Engineer: The target is a cyclophilin TM1367-like domain-containing protein from an Acidobacteriota bacterium.

Target sequence: MAQSLTHKIKLIIGGLEFQAQLNDSKTARAVWKKLPLTERGQFWGEEIYFSIPVKEPPENPLEVVDKGTLAYWPPGNAMCIFWGPTPMSHGKECRPASPVNVIGEITSDLSLLKTLTNANVTVEKVE

Starting nanobody, numbered sequentially: QVQLQESGGGLVQAGGSLRLSCAGSGRLSDLDQLAWFRQAPGKEREFVSSIFVSFGVNVYRDSVKGRFTIARDNAANAVYLQMNSLKPEDTAVYYCAAYESSTNTYYWGQGTQVTVSS

The two are predicted to dock like this:
């Protein structure tokens, strides 16, 4: 189930720039209000996650997401970026550690995510 | 630099229990993730459980949820895996693992064999 995409953002991940959008979910709106964010994240397979100053309950949570998904992980108050399998995955799926709120997606080419060597993330608004 | 050593493996009948231990040479409380993986013969190493230390969250592979418990003991500088209601499909070499985000480095133990007879 997809949310309407409404807010353009820019991700700077490991020094590389990606275009993305936040959807119109309650969680996504809460994240938008806290931008910009700069955090030292952690890898978990082909996922980066990082703590953010947002506390939201589960909102239509999903156990598996698409490549390029931006999500919010309620147990950790964390934003997540997925581009491939995690340790929890069966095969090539993107499977979070536990169900996540989908808050958006990367809209530019995902191929450079596979080249990342550090998980420093900046999230900024793009008007 | 962290060295990890597992212990507590062995042979057990289905339905039985084992407790695996993992001792660290450096402070495990300073690491970002503490985890157990396992590898059965002819299969790829697979995730079993982890502690996401800075987030205070424990997660489990679905097939072990409710049967296995990961825990750490900071005073003993150890991480444990309590394995209950063991099944033959749990037979594997179990590896302790740790992740240090500041150096983007994974540390692995040498593994301990768990064999569950039917």
């Amino acid at each position: 189930m997809a949310q309407s995409l409404t807010h353009k953002i820019k991700l700077i991940i490991g020094g590389l720039e990606f275009q993305a959008q936040l959807n119109d979910s309650k969680t996504a709106r809460a994240v938008w209000k806290k931008l910009p964010l700069t955090e030292r994240g952690q890898f978990w397979g082909e996922e980066i996650y990082f703590s953010i100053p947002v506390k939201e309950p589960p909102e239509n949570p999903l156990e598996v997401v698409d490549k390029g998904t931006l999500a919010y992980w309620p147990p950790g108050n964390a934003m997540c970026i997925f581009w491939g399998p995690t340790p929890m995955s069966h095969g090539k799926e993107c499977r979070p550690a536990s169900p996540v709120n989908v808050i958006g997606e990367i809209t530019s080419d995902l191929s450079l995510l596979k080249t990342l060597t550090n998980a420093n993330v900046t999230v900024e608004k793009v008007e | 630099q962290v060295q990890l050593q597992e212990s507590g493996g062995g042979l057990v009948q289905a339905g039985g229990s084992l407790r695996l231990s993992c001792a660290g040479s450096g402070r495990l409380s300073d690491l970002d993730q503490l985890a157990w993986f396992r590898q059965a013969p002819g299969k790829e190493r697979e995730f079993v459980s982890s502690i996401f230390v800075s987030f205070g969250v424990n997660v489990y592979r679905d097939s072990v949820k409710g049967r296995f418990t990961i825990a750490r003991d900071n005073a003993a500088n150890a991480v444990y895996l309590q394995m209950n209601s063991l099944k033959p499909e749990d037979t594997a070499v179990y590896y302790c693992a740790a992740y240090e985000s500041s150096t983007n480095t994974y540390y692995w133990g040498q593994g301990t064999q768990v064999t569950v007879s039917s």

Analyst: All structures and outcomes here are computed rather than measured.

Engineer: Does F55I with Y106N leave the nanobody binding better or worse?

Analyst: Far worse, by prediction. In CDR2, F55 rests against target Y49, S51, W73, G76 and A78, while isoleucine reaches only Y49 and W73. Binder position 106 remains marginal. The pose shifts, and binder Q33 trades its hydrogen bonds with target F43 and Y49 for one with W44.

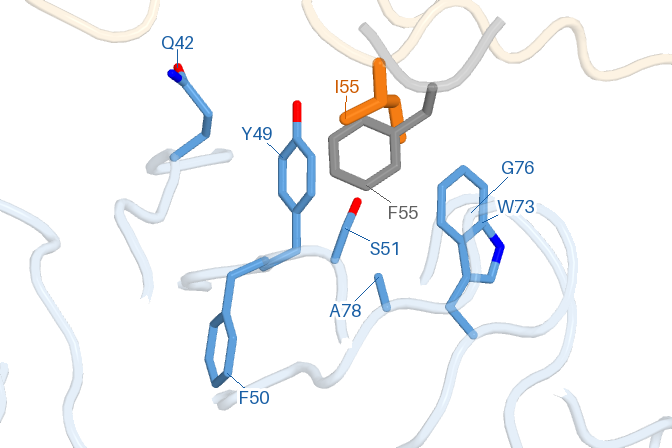
F55I, with the old side chain gray, the new one orange, and target residues including Y49 and W73 blue. In every panel, a dashed line is a polar contact in that particular model; some don't hold up in repeat predictions, and the text doesn't count them.

Engineer: Compared with the start, do F52M, S54D, F55I and V57P improve binding?

Analyst: No, predicted binding declines. These CDR2 changes remove two rings: M52 keeps target W44 but loses Y49, W73 and A97, and I55 again covers less surface. D54 drops serine's hydrogen bond to target Q42, while P57 preserves valine's contacts.

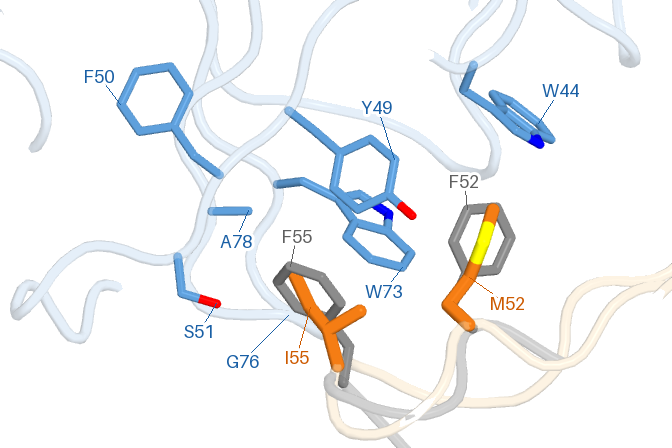
F55I and F52M beside target W44, Y49 and W73.

Engineer: Does the design with Q33D and G56D gain or lose affinity?

Analyst: It loses predicted affinity. In CDR1, Q33 hydrogen-bonds to target Y49 and the F43 backbone, whereas the shorter aspartate bonds only to W44. The binder's framework F47 also leaves target W44 and P87. Neither residue at 56 makes lasting contact.

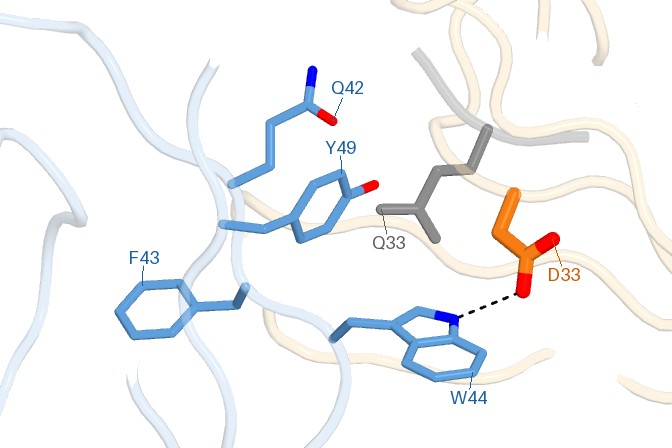
Q33D beside target F43, W44 and Y49.

Engineer: Is binding better or worse with F52Y, Y99I, S102H and N104K?

Analyst: Much worse in the model. Y52 loses target W44, and I99 makes no stable contact. In CDR3, H102 gains target R40, G41, A119 and N120, and K104 bonds to the backbone of target L116 instead of T117. Those additions apparently cannot compensate, though no single change can be blamed.

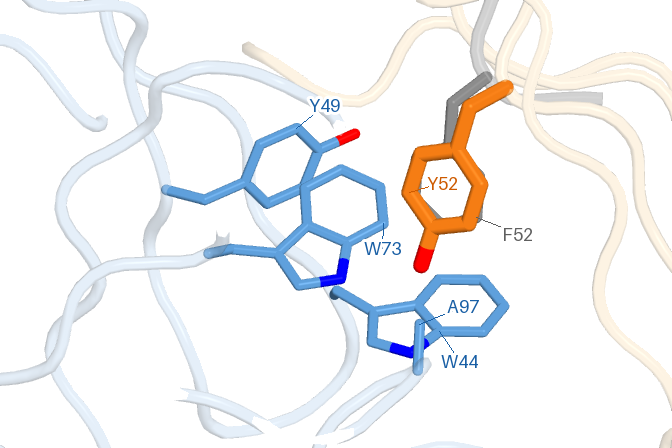
F52Y among target W44, Y49, W73 and A97.

Engineer: Do Y99H and T105S improve on the start?

Analyst: Yes, predicted binding improves, and this becomes the working design. Y99 only grazes target Q42 and F43, but the smaller histidine ring settles against W44. Binder Q33 switches its hydrogen bonding to that tryptophan, and binder D32 bonds to target Y49. S105 makes no steady contact, so histidine seems the likelier contributor.

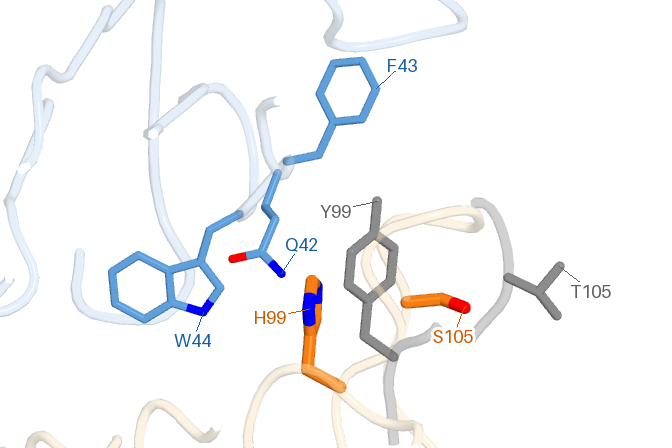
Y99H and T105S with target Q42, F43 and W44.

Engineer: Does adding Q33E and F55L gain or lose affinity?

Analyst: It gains predicted affinity, and both changes carry forward. E33 keeps glutamine's packing and hydrogen bond with target W44, and its carboxylate may be a better partner for the indole NH. L55 holds all of phenylalanine's partners except target A78. Binder D62 also no longer sits near target E63, possibly easing repulsion.

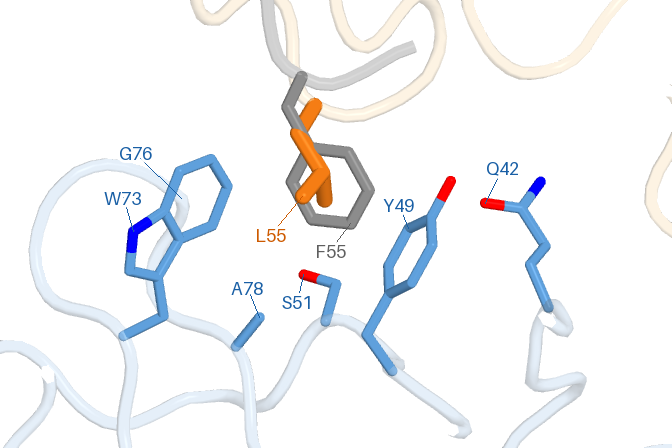
F55L beside target Y49, S51, W73, G76 and A78.

Engineer: Are E33G and H99Y better or worse than the working design?

Analyst: Predicted binding is far worse. Glycine has no side chain to engage target W44, and Y99 leaves that ring to lean on target F43 and bond to its backbone. Releasing the tryptophan at both positions plausibly explains the drop.

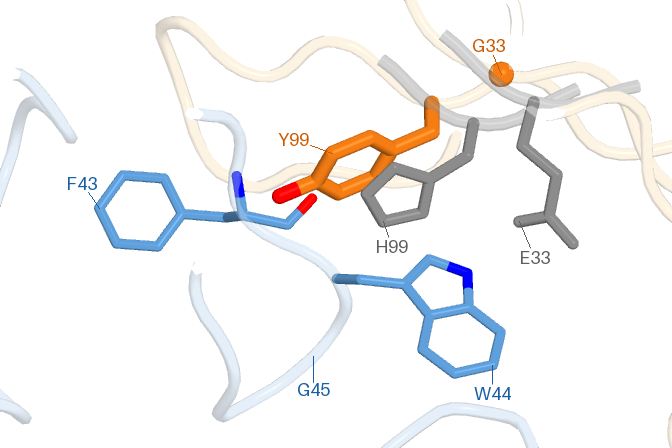
H99Y and E33G near target F43, W44 and G45.

Engineer: Does binding improve with L55F and H99Y?

Analyst: No, it is expected to decline. F55 adds target F50 and A78, and Y99 keeps target W44 while bonding to the G45 backbone. However, binder V59 loses target W73, and binder D62 again approaches the like-charged target E63, which may outweigh those gains.

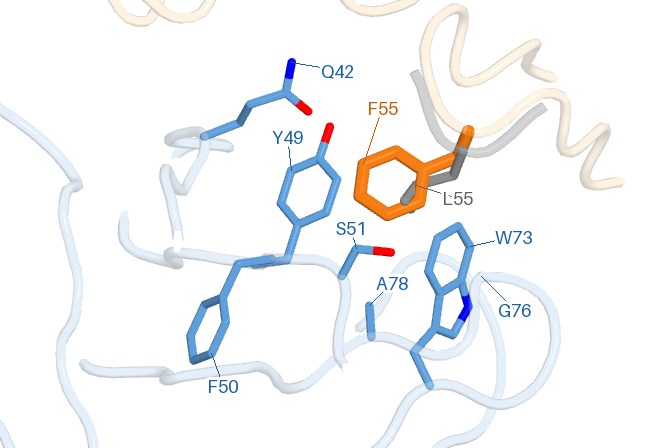
L55F beside target Y49, F50, W73 and A78.

Engineer: Do D32N, E33R, L55Y and V57R raise or lower affinity?

Analyst: They lower predicted affinity sharply. The original residues engage target Q42, W44, Y49 and W73, among others, and two long, positive arginines may suit that largely aromatic surface poorly. No reliable pose emerges, so this is conjecture.

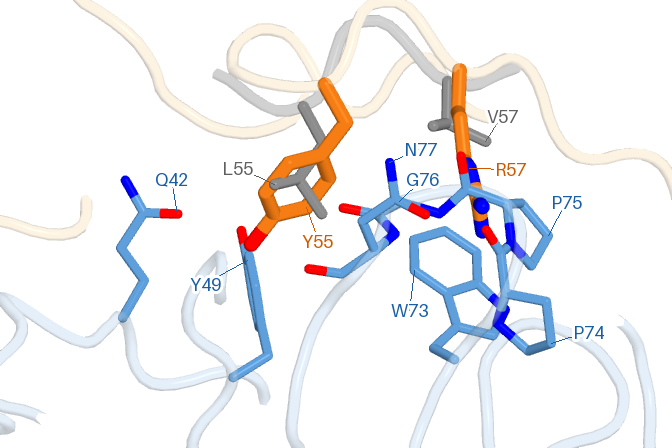
L55Y and V57R laid onto the earlier design's pose, near target Y49, W73 and P75.

Engineer: With D32H and F52W, does the nanobody hold the target more or less tightly than the working design does?

Analyst: Less tightly, according to the prediction. H32 exchanges aspartate's hydrogen bond to target Q42 for one to Y49 and adds packing against W44 and Y49. W52 touches the same residues as phenylalanine. The contacts do not explain the decline.

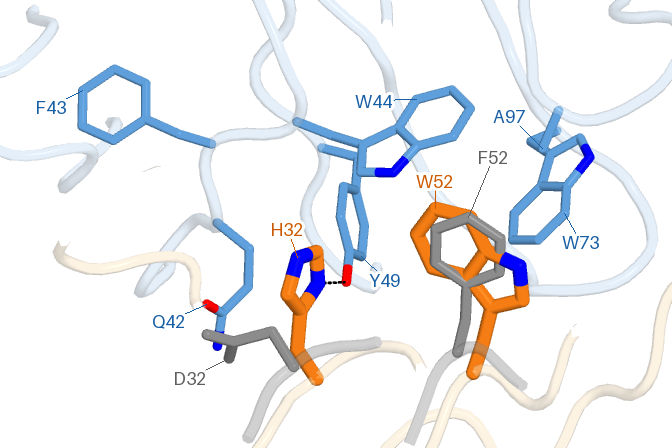
F52W and D32H among target Q42, W44, Y49 and W73.

Engineer: Is there an improvement with D32N, E33Q, H99F and T103P?

Analyst: No, computed binding falls steeply. N32 and Q33 keep the acids' contacts, and P103 has no steady partner. F99, lacking histidine's polar nitrogens, moves from target W44 to P87, and binder V59 loses target A97. Either these shifts or the lost charges could matter.

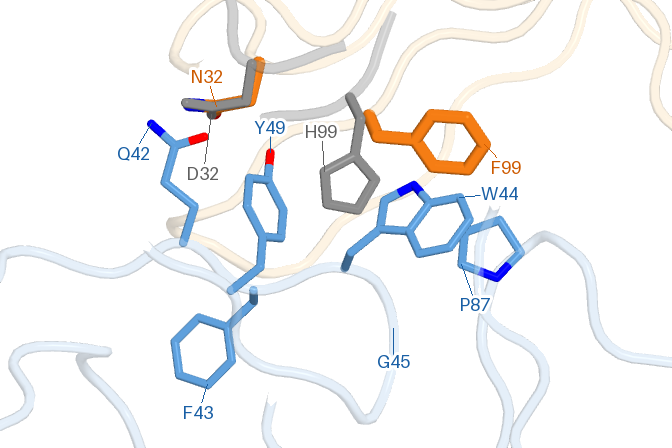
H99F and D32N with target Q42, W44 and P87.

Engineer: Is affinity gained or lost with L31Y, D32N, F52L and V59I?

Analyst: Gained, in the prediction, so all four enter the working design. The larger I59 adds target W44 to valine's W73 and A97, and N32 hydrogen-bonds to target Y49 rather than Q42. L52 retains only target Y49, and Y31 has no stable contact. Binder F47 regains target W44 and P87, while binder E33 and H99 stop packing against W44. The benefit may come from this repacking as a whole.

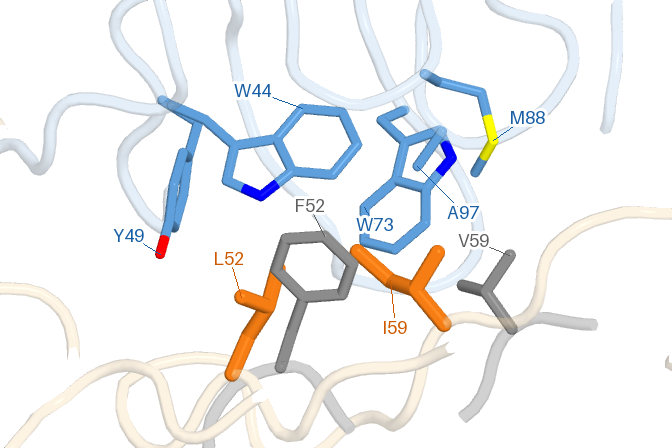
F52L and V59I among target W44, Y49, W73 and A97.

Engineer: Do E33A and I59L leave that design better or worse?

Analyst: Far worse in modelled binding. Alanine cannot make glutamate's hydrogen bond to target W44, and leucine, branched differently from isoleucine, loses the same ring. Binder F47 lets go of it too, again suggesting that this tryptophan is central.

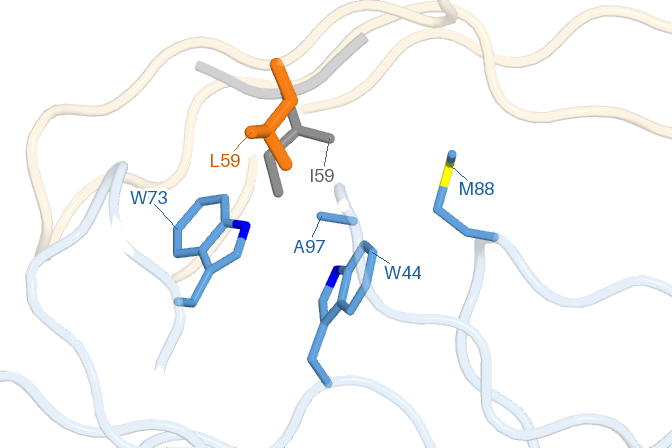
I59L beside target W44, W73, M88 and A97.

Engineer: Do N32D, E33Q, S54G and I59V improve on the working design?

Analyst: No, predicted binding declines greatly. D32 loses the hydrogen bond to target Y49, and G54 gives up only glancing contacts. Yet Q33 still bonds to target W44, and V59 keeps isoleucine's partners, so the contacts hardly account for so large a drop.

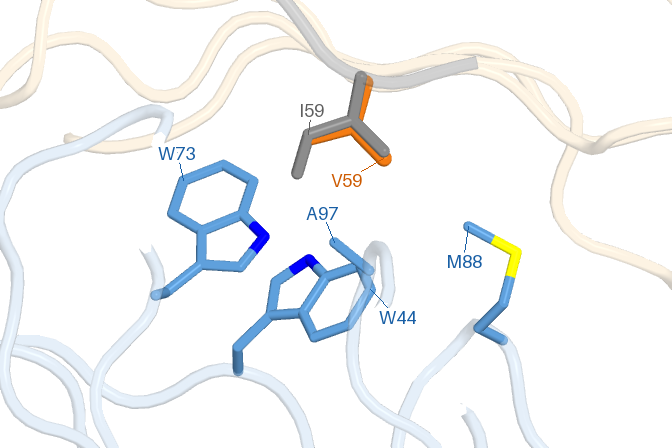
I59V beside target W44, W73, M88 and A97.

Engineer: Does the design with N32G, L52Y, N104D and Y106W gain or lose affinity?

Analyst: It is predicted to lose a great deal. G32 abandons target Q42 and Y49, and Y52 leaves target Y49 to bond with W44 and touch W73. D104 keeps asparagine's contacts, and W106 rests on target P87. Binder L55 also loses target Y49, so uncovering that tyrosine may be the cost.

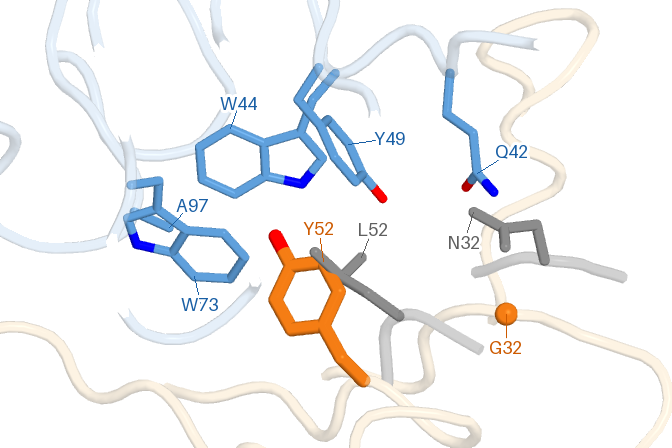
L52Y and N32G near target Q42, W44, Y49 and W73.

Engineer: Is binding better or worse with N32L and I59F?

Analyst: Far worse by prediction, with no dependable pose. Leucine's side chain cannot replace asparagine's hydrogen bond to target Y49, and phenylalanine may be too bulky beside target W44 and W73, but both explanations are tentative.

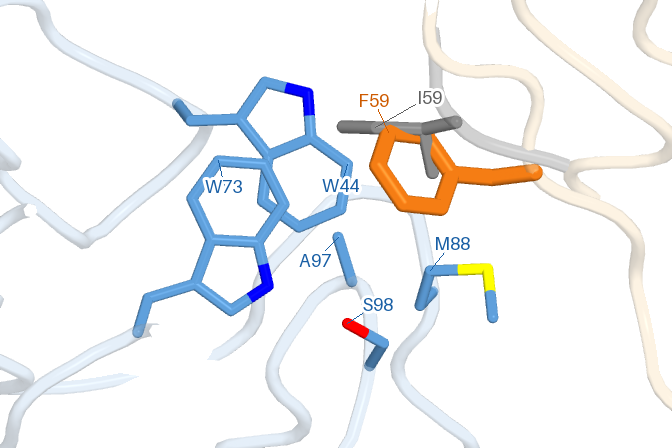
I59F with target W44, W73, M88 and A97.

Engineer: Which design is best overall?

Analyst: The one carrying L31Y, D32N, Q33E, F52L, F55L, V59I, Y99H and T105S. It is predicted to bind far better than the start, with a confidently modelled interface.

Its sequence: QVQLQESGGGLVQAGGSLRLSCAGSGRLSDYNELAWFRQAPGKEREFVSSILVSLGVNIYRDSVKGRFTIARDNAANAVYLQMNSLKPEDTAVYYCAAHESSTNSYYWGQGTQVTVSS

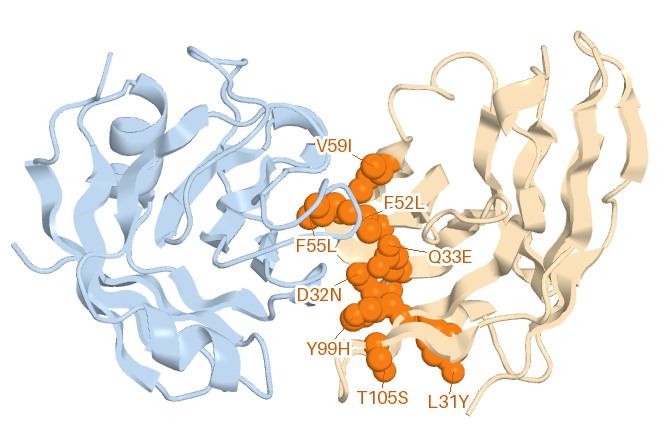
The final complex, with the target pale blue, the binder pale orange and side chains that differ from the start as orange spheres.

Engineer: What does this target want from a binder?

Analyst: The predictions favor hydrophobic packing around target W44, Y49 and W73, edged with hydrogen bonds. In the binder's CDR2, that means medium-sized aliphatic residues, L52, L55, V57 and I59, supported by framework F47. In CDR1, they favor E33 bonding to target W44 and N32 bonding to target Y49. In CDR3, H99 and N104 cover target F43, and N104 also bonds to the backbone of target G45.

They disfavor designs that replace the binder's E33 or H99, put tyrosine or tryptophan at 52, or use isoleucine at 55 or leucine at 59, so shape seems to matter as well as hydrophobicity. Extra contacts alone do not ensure better predicted binding. Because the changes come in groups, each preference is an inference from combinations.